# Reshaping a nanobody against SP_1372, substitution by substitution

The target is SP_1372, a small protein of the UPF0342 family. The site is a helical surface that mixes hydrophobic side chains with polar ones, many of them glutamines. The binder is a 120-residue nanobody (VHH), with three variable loops, CDR1 to CDR3, on a supporting framework.

Target sequence: MSNIYDSANELSRGLRGLPEYKAVKAAKDAIAADAEASKIFTDYLAFQEEIQKLAQTGQMPDASFQAKMEGFGKQIQGNSLLSEFFTKQQQLAIYLSDIEKIVFEPVSELLK

Starting nanobody: QVQLVESGGGMVQPGGSLRLSCAASGHESTLHWGSWVRRAPGKGPEWVSSIFAFTASILYADSVKGRFTISRDNAKNTLYLQMNSLKPEDTALYYCAKKTMSPVFGYYDWGQGTQVTVSS

Co-folded model of the target and the binder:
């Protein structure tokens, strides 16, 4: 009978073996190997921090912020390496969210 | 805490169309990915489409490209999925979901789903 830590480590190994995980890793590696994609990706990650700060205030983005969001959207959709990464990330994130709900359901039951 | 309610599902013949809606309530920023996810009987979740706030980025699964259109009305805090040229393999329980603004992975809040059935 395995203890809970053995089960957690087994889940972690299982996650690394998922085709969805491998797809995100491959897409990330492809971005890292391409100078243009890497620059856009880095700039986007920095911009996501600005988005998170704005989200915490509850304020609507002004016109210049919206233009910046749209500009990144066009850059991402116009770069096949970035588009591939974000597409694969969405697929993986859905899978992980489902697994997370399964793992934490017992705790959720206690808080009801 | 976010509450998500899907609607617009139903029965339709192959080639038909449906428009799904997802109303969100609760105090959550609108600066997040809105997503449609589906579960066919006996299968795990399949990501369908996502739209980042203010339609800045739109992504589709290959299986629905050209047939489905995701959109969002931020003033109404409502997410839409226009589904055209429906096929039997599109039969599933459709959920809307929201992902946090994490650059890697975040938590999705899920609705209860709306059934779409495509059959002759």
């Amino acid at each position: 009978m395995s203890n809970i830590y053995d089960s957690a480590n087994e889940l972690s190994r299982g996650l690394r073996g998922l085709p969805e995980y491998k797809a995100v890793k491959a897409a990330k590696d492809a971005i890292a190997a391409d100078a243009e994609a890497s620059k856009i990706f880095t700039d986007y990650l920095a911009f996501q921090e600005e988005i998170q700060k704005l989200a915490q205030t509850g304020q609507m983005p002004d016109a210049s912020f919206q233009a910046k969001m749209e500009g990144f959207g066009k850059q991402i959709q116009g770069n096949s390496l970035l588009s591939e990464f974000f597409t694969k990330q969405q697929q993986l994130a859905i899978y992980l969210s489902d697994i997370e709900k399964i793992v934490f359901e017992p705790v959720s039951e206690l808080l009801k | 805490q976010v509450q998500l309610v899907e609607s617009g599902g139903g029965m339709v013949q192959p080639g038909g169309s449906l428009r799904l809606s997802c109303a969100a309530s609760g105090h959550e920023s609108t600066l997040h990915w809105g997503s449609w996810v589906r579960r066919a009987p006996g299968k795990g979740p399949e990501w369908v489409s996502s739209i980042f706030a203010f339609t800045a980025s739109i992504l589709y699964a290959d299986s629905v490209k050209g047939r489905f259109t995701i959109s969002r009305d931020n003033a109404k805090n409502t997410l839409y999925l226009q589904m055209n040229s429906l096929k039997p393999e599109d039969t599933a329980l459709y959920y809307c979901a929201k992902k946090t603004m994490s650059p890697v992975f975040g938590y999705y809040d899920w609705g209860q789903g709306t059934q779409v059935t495509v059959s002759s």

All structures and binding effects here come from computation, not measurement. Residues are numbered sequentially along each chain, rather than by an antibody scheme. Each round is built on and compared with the template, the best design so far.

## Round 1: F52→I and Y108→L

Q: What is the predicted binding consequence of F52→I with Y108→L?

A: Decline. The drop is large. In the template, the binder's F52 in CDR2 rests on target M69. Its Y108 in CDR3 hydrogen-bonds to target Q90 and lies against A93, I94 and S97. With both aromatic rings gone, the variant cannot be placed reliably on the target, and this round alone cannot tell us which substitution is responsible.

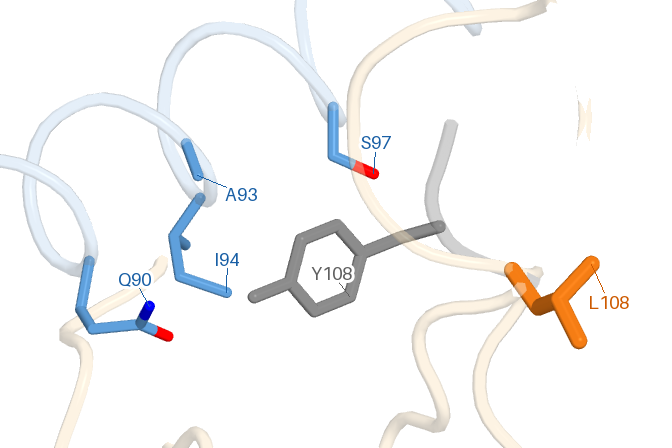
Y108→L beside target Q90, A93, I94 and S97, with the old side chain gray, the new one orange and target residues blue. The close-ups each come from a single predicted structure, whose polar contacts are dashed; some don't hold up in repeat predictions, and the text doesn't count them.

## Round 2: S50→D

Q: How is S50→D expected to change affinity for the target?

A: It probably lowers it, by a lot. The binder's S50, in CDR2, sits against target Q90 and hydrogen-bonds to it. The aspartate variant yields no trustworthy pose. One plausible reason is that this spot suits a small, neutral hydroxyl, whereas a charged carboxylate is costly to pull out of water.

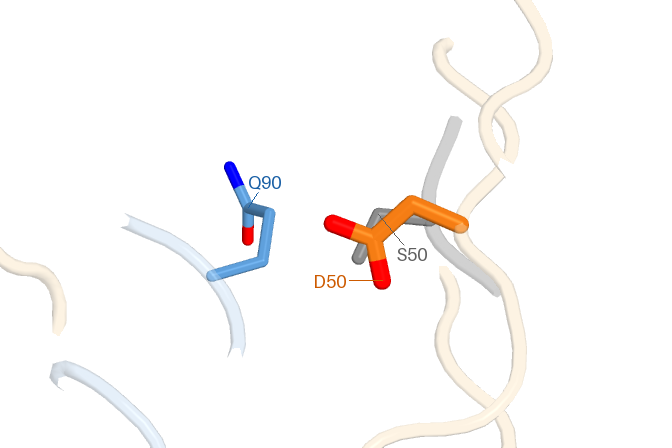
S50→D next to target Q90.

## Round 3: L31→I and W33→K

Q: Is L31→I with W33→K predicted to be beneficial, detrimental or neutral?

A: Detrimental, and strongly so. Both positions lie in the binder's CDR1: L31 nestles among target I51, L54, A55 and P61, while W33 leans on target Q90. The variant's placement is too uncertain to show new contacts. Trading a broad ring for a charged lysine is the more drastic chemistry, but the two effects are not separated.

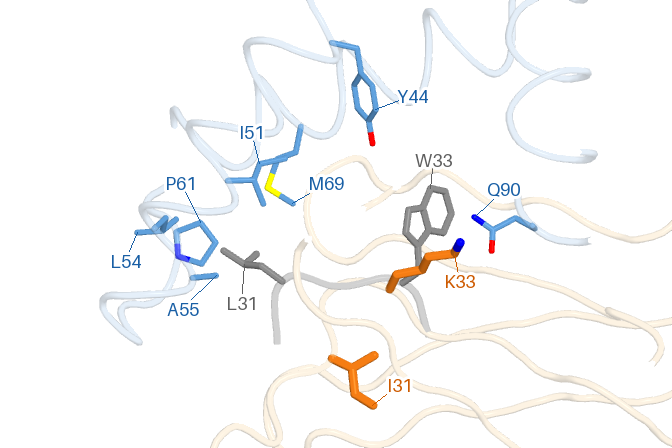
L31→I and W33→K laid onto the template's pose, near target Y44, I51, L54, A55, P61, M69 and Q90.

## Round 4: F52→I

Q: What impact does F52→I alone have on modelled binding strength?

A: Modelled binding strength decreases sharply. The binder's F52 ring lies against target M69, and with isoleucine no dependable complex emerges. Methionine often packs well on an aromatic face, which a branched aliphatic side chain may fail to imitate. This substitution would be enough to account for round 1.

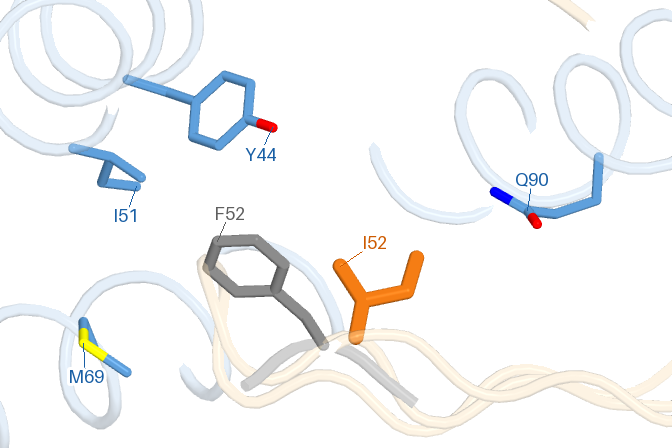
F52→I with target Y44, I51, M69 and Q90.

## Round 5: L31→D

Q: Which word describes the computed effect of L31→D on binding?

A: None. The variant ranks about level, so the template stays. The binder's leucine touches target I51, L54, A55 and P61, whereas aspartate finds no lasting partner. Elsewhere, binder T30 meets target A55 and binder S57 meets target G73, while some packing on target Q90 and S97 disappears. The leucine's hydrophobic contacts look dispensable, or at least replaceable.

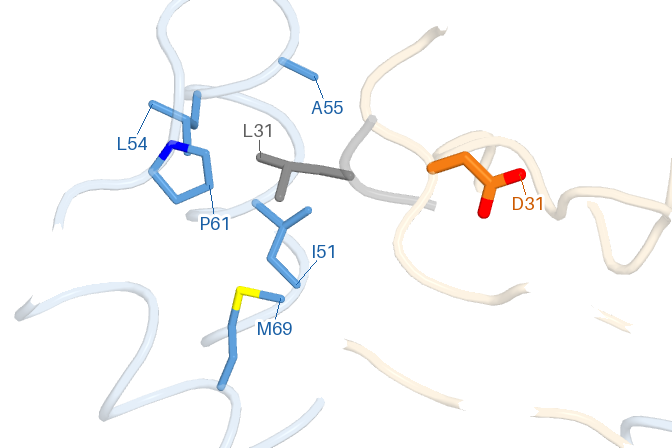
L31→D with target I51, L54, A55, P61 and M69.

## Round 6: I58→G

Q: How does I58→G change predicted affinity?

A: It probably raises it, and substantially. This CDR2 position makes a backbone hydrogen bond to target Q77 both before and after, so its own contacts do not explain the gain. Glycine's flexibility may let the loop settle differently. Binder H27 now reaches the target's G58 and M60, although other contacts go, including the hydrogen bond from binder S50 to target Q90. I58→G joins the template.

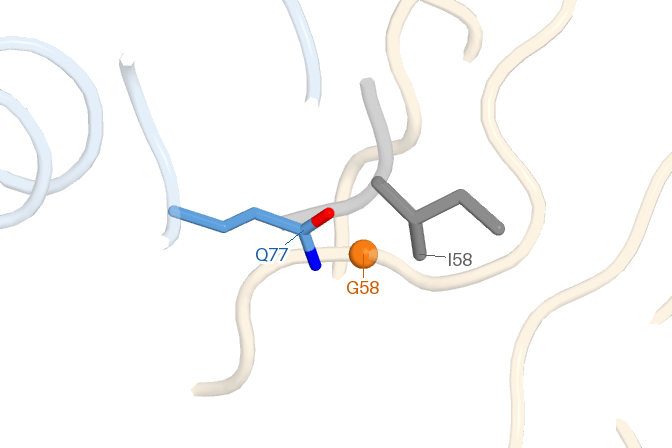
I58→G beside target Q77.

## Round 7: S50→D

Q: On the new template, which label does the prediction give S50→D: beneficial, detrimental or neutral?

A: Detrimental. Here the binder's serine simply touches target Q90, and aspartate adds a hydrogen bond to it. But binder F52 shifts from target M69 to G73, and binder H27 loses part of its hold. Aspartate has now fared badly on two templates, suggesting that a hydrogen bond does not repay the cost of its charge.

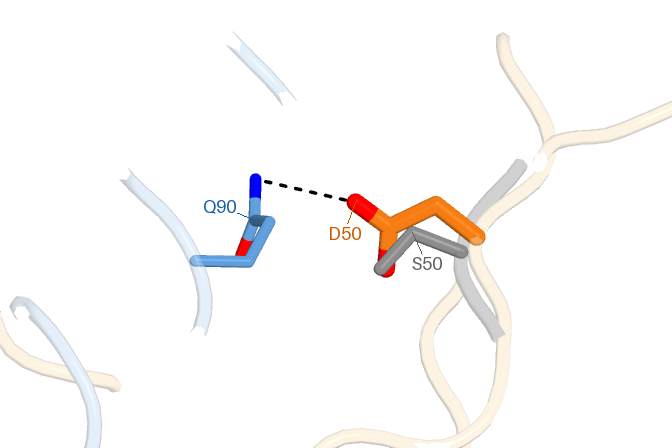
S50→D and target Q90.

## Round 8: T55→Q and G106→V

Q: What do T55→Q and G106→V together do to computed binding strength?

A: Computed binding strength decreases. In the binder's CDR2, Q55 keeps threonine's contact with target G73 and adds a hydrogen bond to Q77. In CDR3, G106 only grazes target A93 and S97, and valine likewise skims Q89, A93 and L96. Binder S50 regains its hydrogen bond to target Q90, but binder K99 loses one to target Q89. Either substitution could be at fault, and neither is kept.

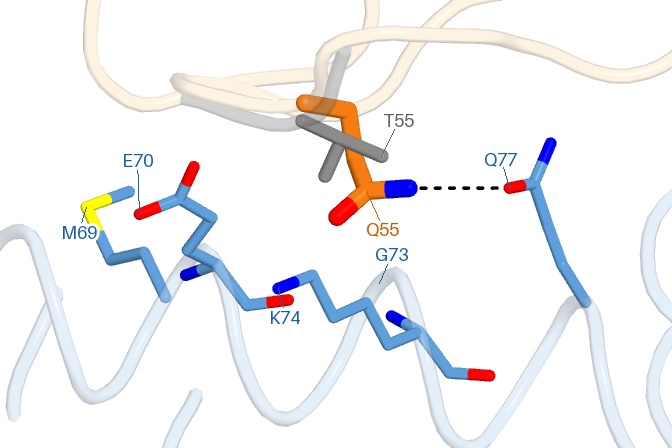
T55→Q among target M69, E70, G73, K74 and Q77.

## Round 9: T55→A and Y108→F

Q: What binding consequence is expected from T55→A with Y108→F?

A: None. The result is close to the template, which stays. Alanine at binder position 55 nearly loses touch with target G73. Phenylalanine at 108 lacks the hydroxyl for bonding to target Q90, but keeps the packing on A93 and I94 and the backbone hydrogen bond to S97. Neither hydroxyl appears essential.

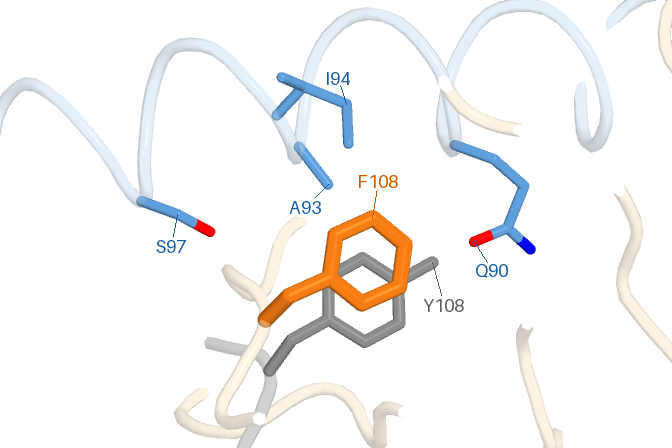
Y108→F against target Q90, A93, I94 and S97.

## Round 10: F54→L and M101→E

Q: How do F54→L and M101→E change modelled affinity?

A: They probably leave it unchanged. In the binder's CDR2, L54 retains the ring's contacts with target P61 and M69 but not Q66. In CDR3, M101 merely brushes target Q52, while glutamate settles against Q48. Gains and losses may cancel, and the pair is not carried forward.

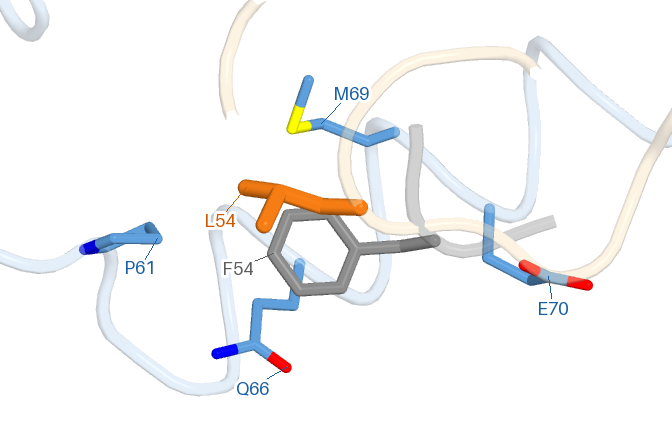
F54→L with target P61, Q66, M69 and E70.

## Round 11: L59→Y

Q: Is L59→Y computed to be beneficial, detrimental or neutral?

A: Neutral. The binder's L59, in CDR2, rests on target F86, and the larger, more polar tyrosine lies against Q77 and S83 instead. Framework residues P45 and W47 gain backbone hydrogen bonds to target Q91, while binder H27 lets go of target G58. It looks like an even trade, and the template keeps leucine.

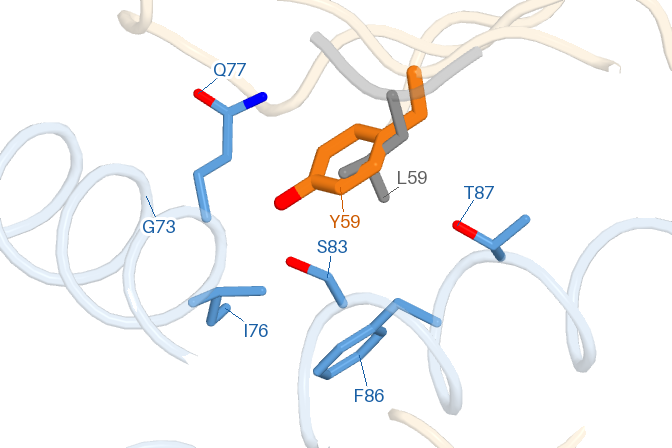
L59→Y among target G73, I76, Q77, S83, F86 and T87.

## Round 12: F105→L

Q: What is the impact of F105→L on predicted binding strength?

A: Predicted binding strength is essentially unaffected. The binder's F105, in CDR3, touches target Q89, while leucine makes no consistent contact. A ring lying against this polar side chain apparently contributes little. The template is unchanged.

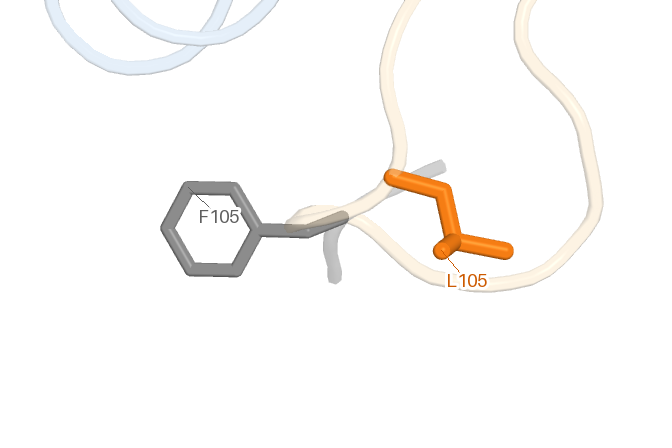
F105→L, with the template laid onto the variant's pose.

## Round 13: F105→L and Y108→L

Q: What verdict sums up the modelled binding effect of F105→L with Y108→L?

A: None. Binder position 105 again loses target Q89. Leucine at 108 gives up the hydrogen bond to target Q90, yet preserves the packing on A93 and I94 and the backbone bond to S97. Neither ring seems necessary on this template, which further implicates F52→I in round 1. With no clear gain, the pair is set aside.

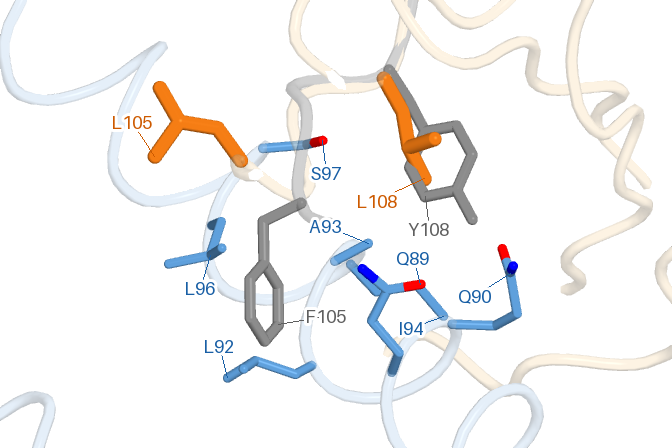
F105→L and Y108→L along target Q89, Q90, L92, A93, I94, L96 and S97.

## Round 14: Y107→F

Q: How is Y107→F predicted to change affinity?

A: It probably leaves it about the same. At this CDR3 position, either ring lies against target L96 and E100. The hydroxyl makes no hydrogen bond to the target in this pose, which may be why removing it matters so little. Tyrosine stays.

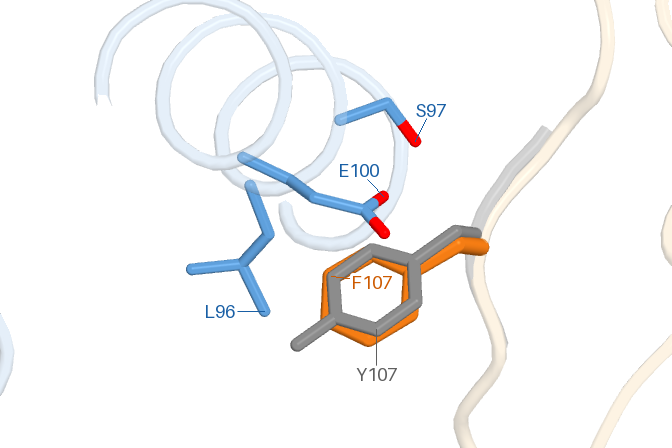
Y107→F beside target L96, S97 and E100.

## Round 15: Y108→R

Q: Which label fits the prediction for Y108→R: beneficial, detrimental or neutral?

A: Beneficial. The binder's tyrosine engages target Q90, A93, I94 and S97, while arginine has no stable target contact, so the benefit seems indirect. Binder S35 and S50 gain hydrogen bonds to target Q90, and binder K99 meets target A93, at the cost of some packing on target I94 and L96. Arginine, comfortable in water, may vacate the spot and let its neighbors rearrange, whereas phenylalanine and leucine stay put. Y108→R joins the template.

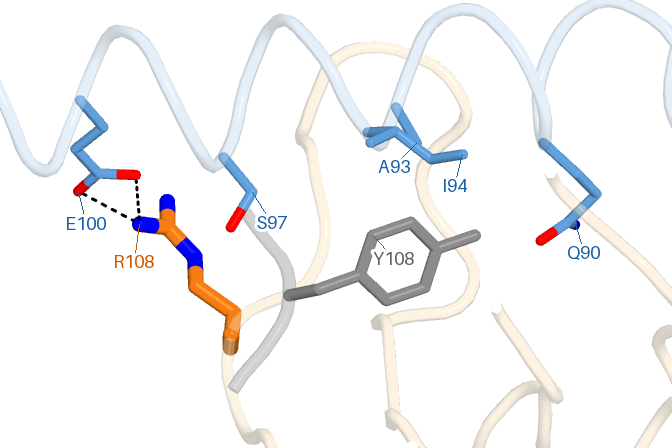
Y108→R with target Q90, A93, I94, S97 and E100.

## Round 16: G106→L

Q: What does G106→L do to expected binding strength?

A: Expected binding strength decreases. The binder's glycine hardly reaches target A93, L96 and S97, while leucine makes real contact with L96. However, hydrogen bonds from binder S35 to target Q90 and from binder M101 to target Y44 vanish, and binder K99 leaves target A93. CDR3 may need glycine's small size or flexibility here, which would also fit the valine in round 8. Glycine stays.

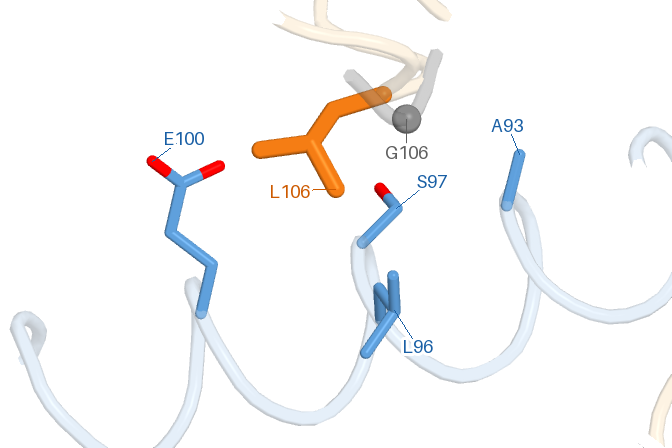
G106→L near target A93, L96, S97 and E100.

## Round 17: H27→F and L31→N

Q: What is the predicted binding consequence of H27→F with L31→N?

A: Improvement. In the template's CDR1, H27 touches target M60, and L31 touches target A55, P61 and M69. Neither replacement holds a steady contact. Instead, binder H32 meets target M69 and binder F52 reaches target G73, while some other CDR2 packing is lost. These shifts do not clearly explain the gain, and neither substitution can be credited alone. Both are kept.

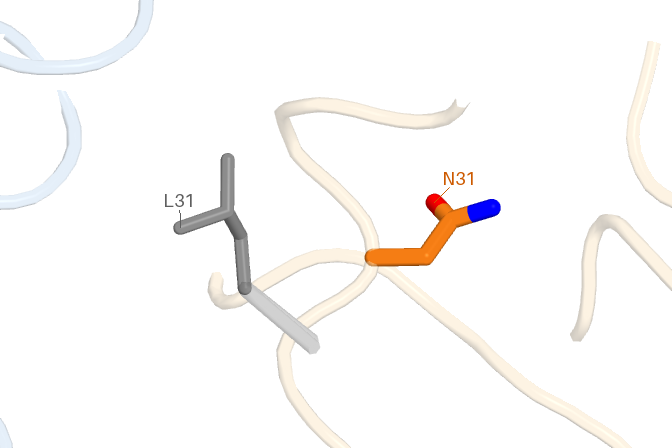
L31→N, with the template laid onto the variant's pose.

## What this target wants from a binder

The best design overall carries H27→F, L31→N, I58→G and Y108→R. It ranks far above the start, and its interface is predicted with confidence.

Final nanobody: QVQLVESGGGMVQPGGSLRLSCAASGFESTNHWGSWVRRAPGKGPEWVSSIFAFTASGLYADSVKGRFTISRDNAKNTLYLQMNSLKPEDTALYYCAKKTMSPVFGYRDWGQGTQVTVSS

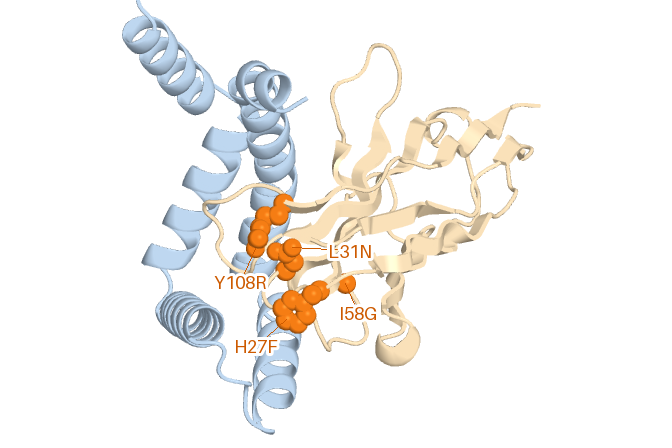
The final complex, with the target pale blue, the binder pale orange and side chains that differ from the start as orange spheres.

The predictions favor neutral hydrogen-bonding partners around target Q90, supplied by binder S35, S50 and Y107. Nearby, the framework's nonpolar V37 and P45 cover target I94, its W47 lies along target T87, Q90 and Q91, and its R39 forms a salt bridge with target D98. These framework roles rest on the modelled structure alone.

Around target Y44 and M69, they favor an aromatic ring at binder position 52, accompanied in the model by H32, W33, F54 and M101. They also favor glycine at binder positions 58 and 106, and arginine over the hydrophobic options tried at 108. Binder positions 31 and 105 need no hydrophobic contact with the target.

The predictions argue against aspartate at binder position 50, isoleucine at 52 and bulk at 106, with a more tentative warning about lysine at 33. They also caution against judging a side chain by its own contacts: D50 and L106 each add one and fare worse, while R108 gives up its contacts and fares better.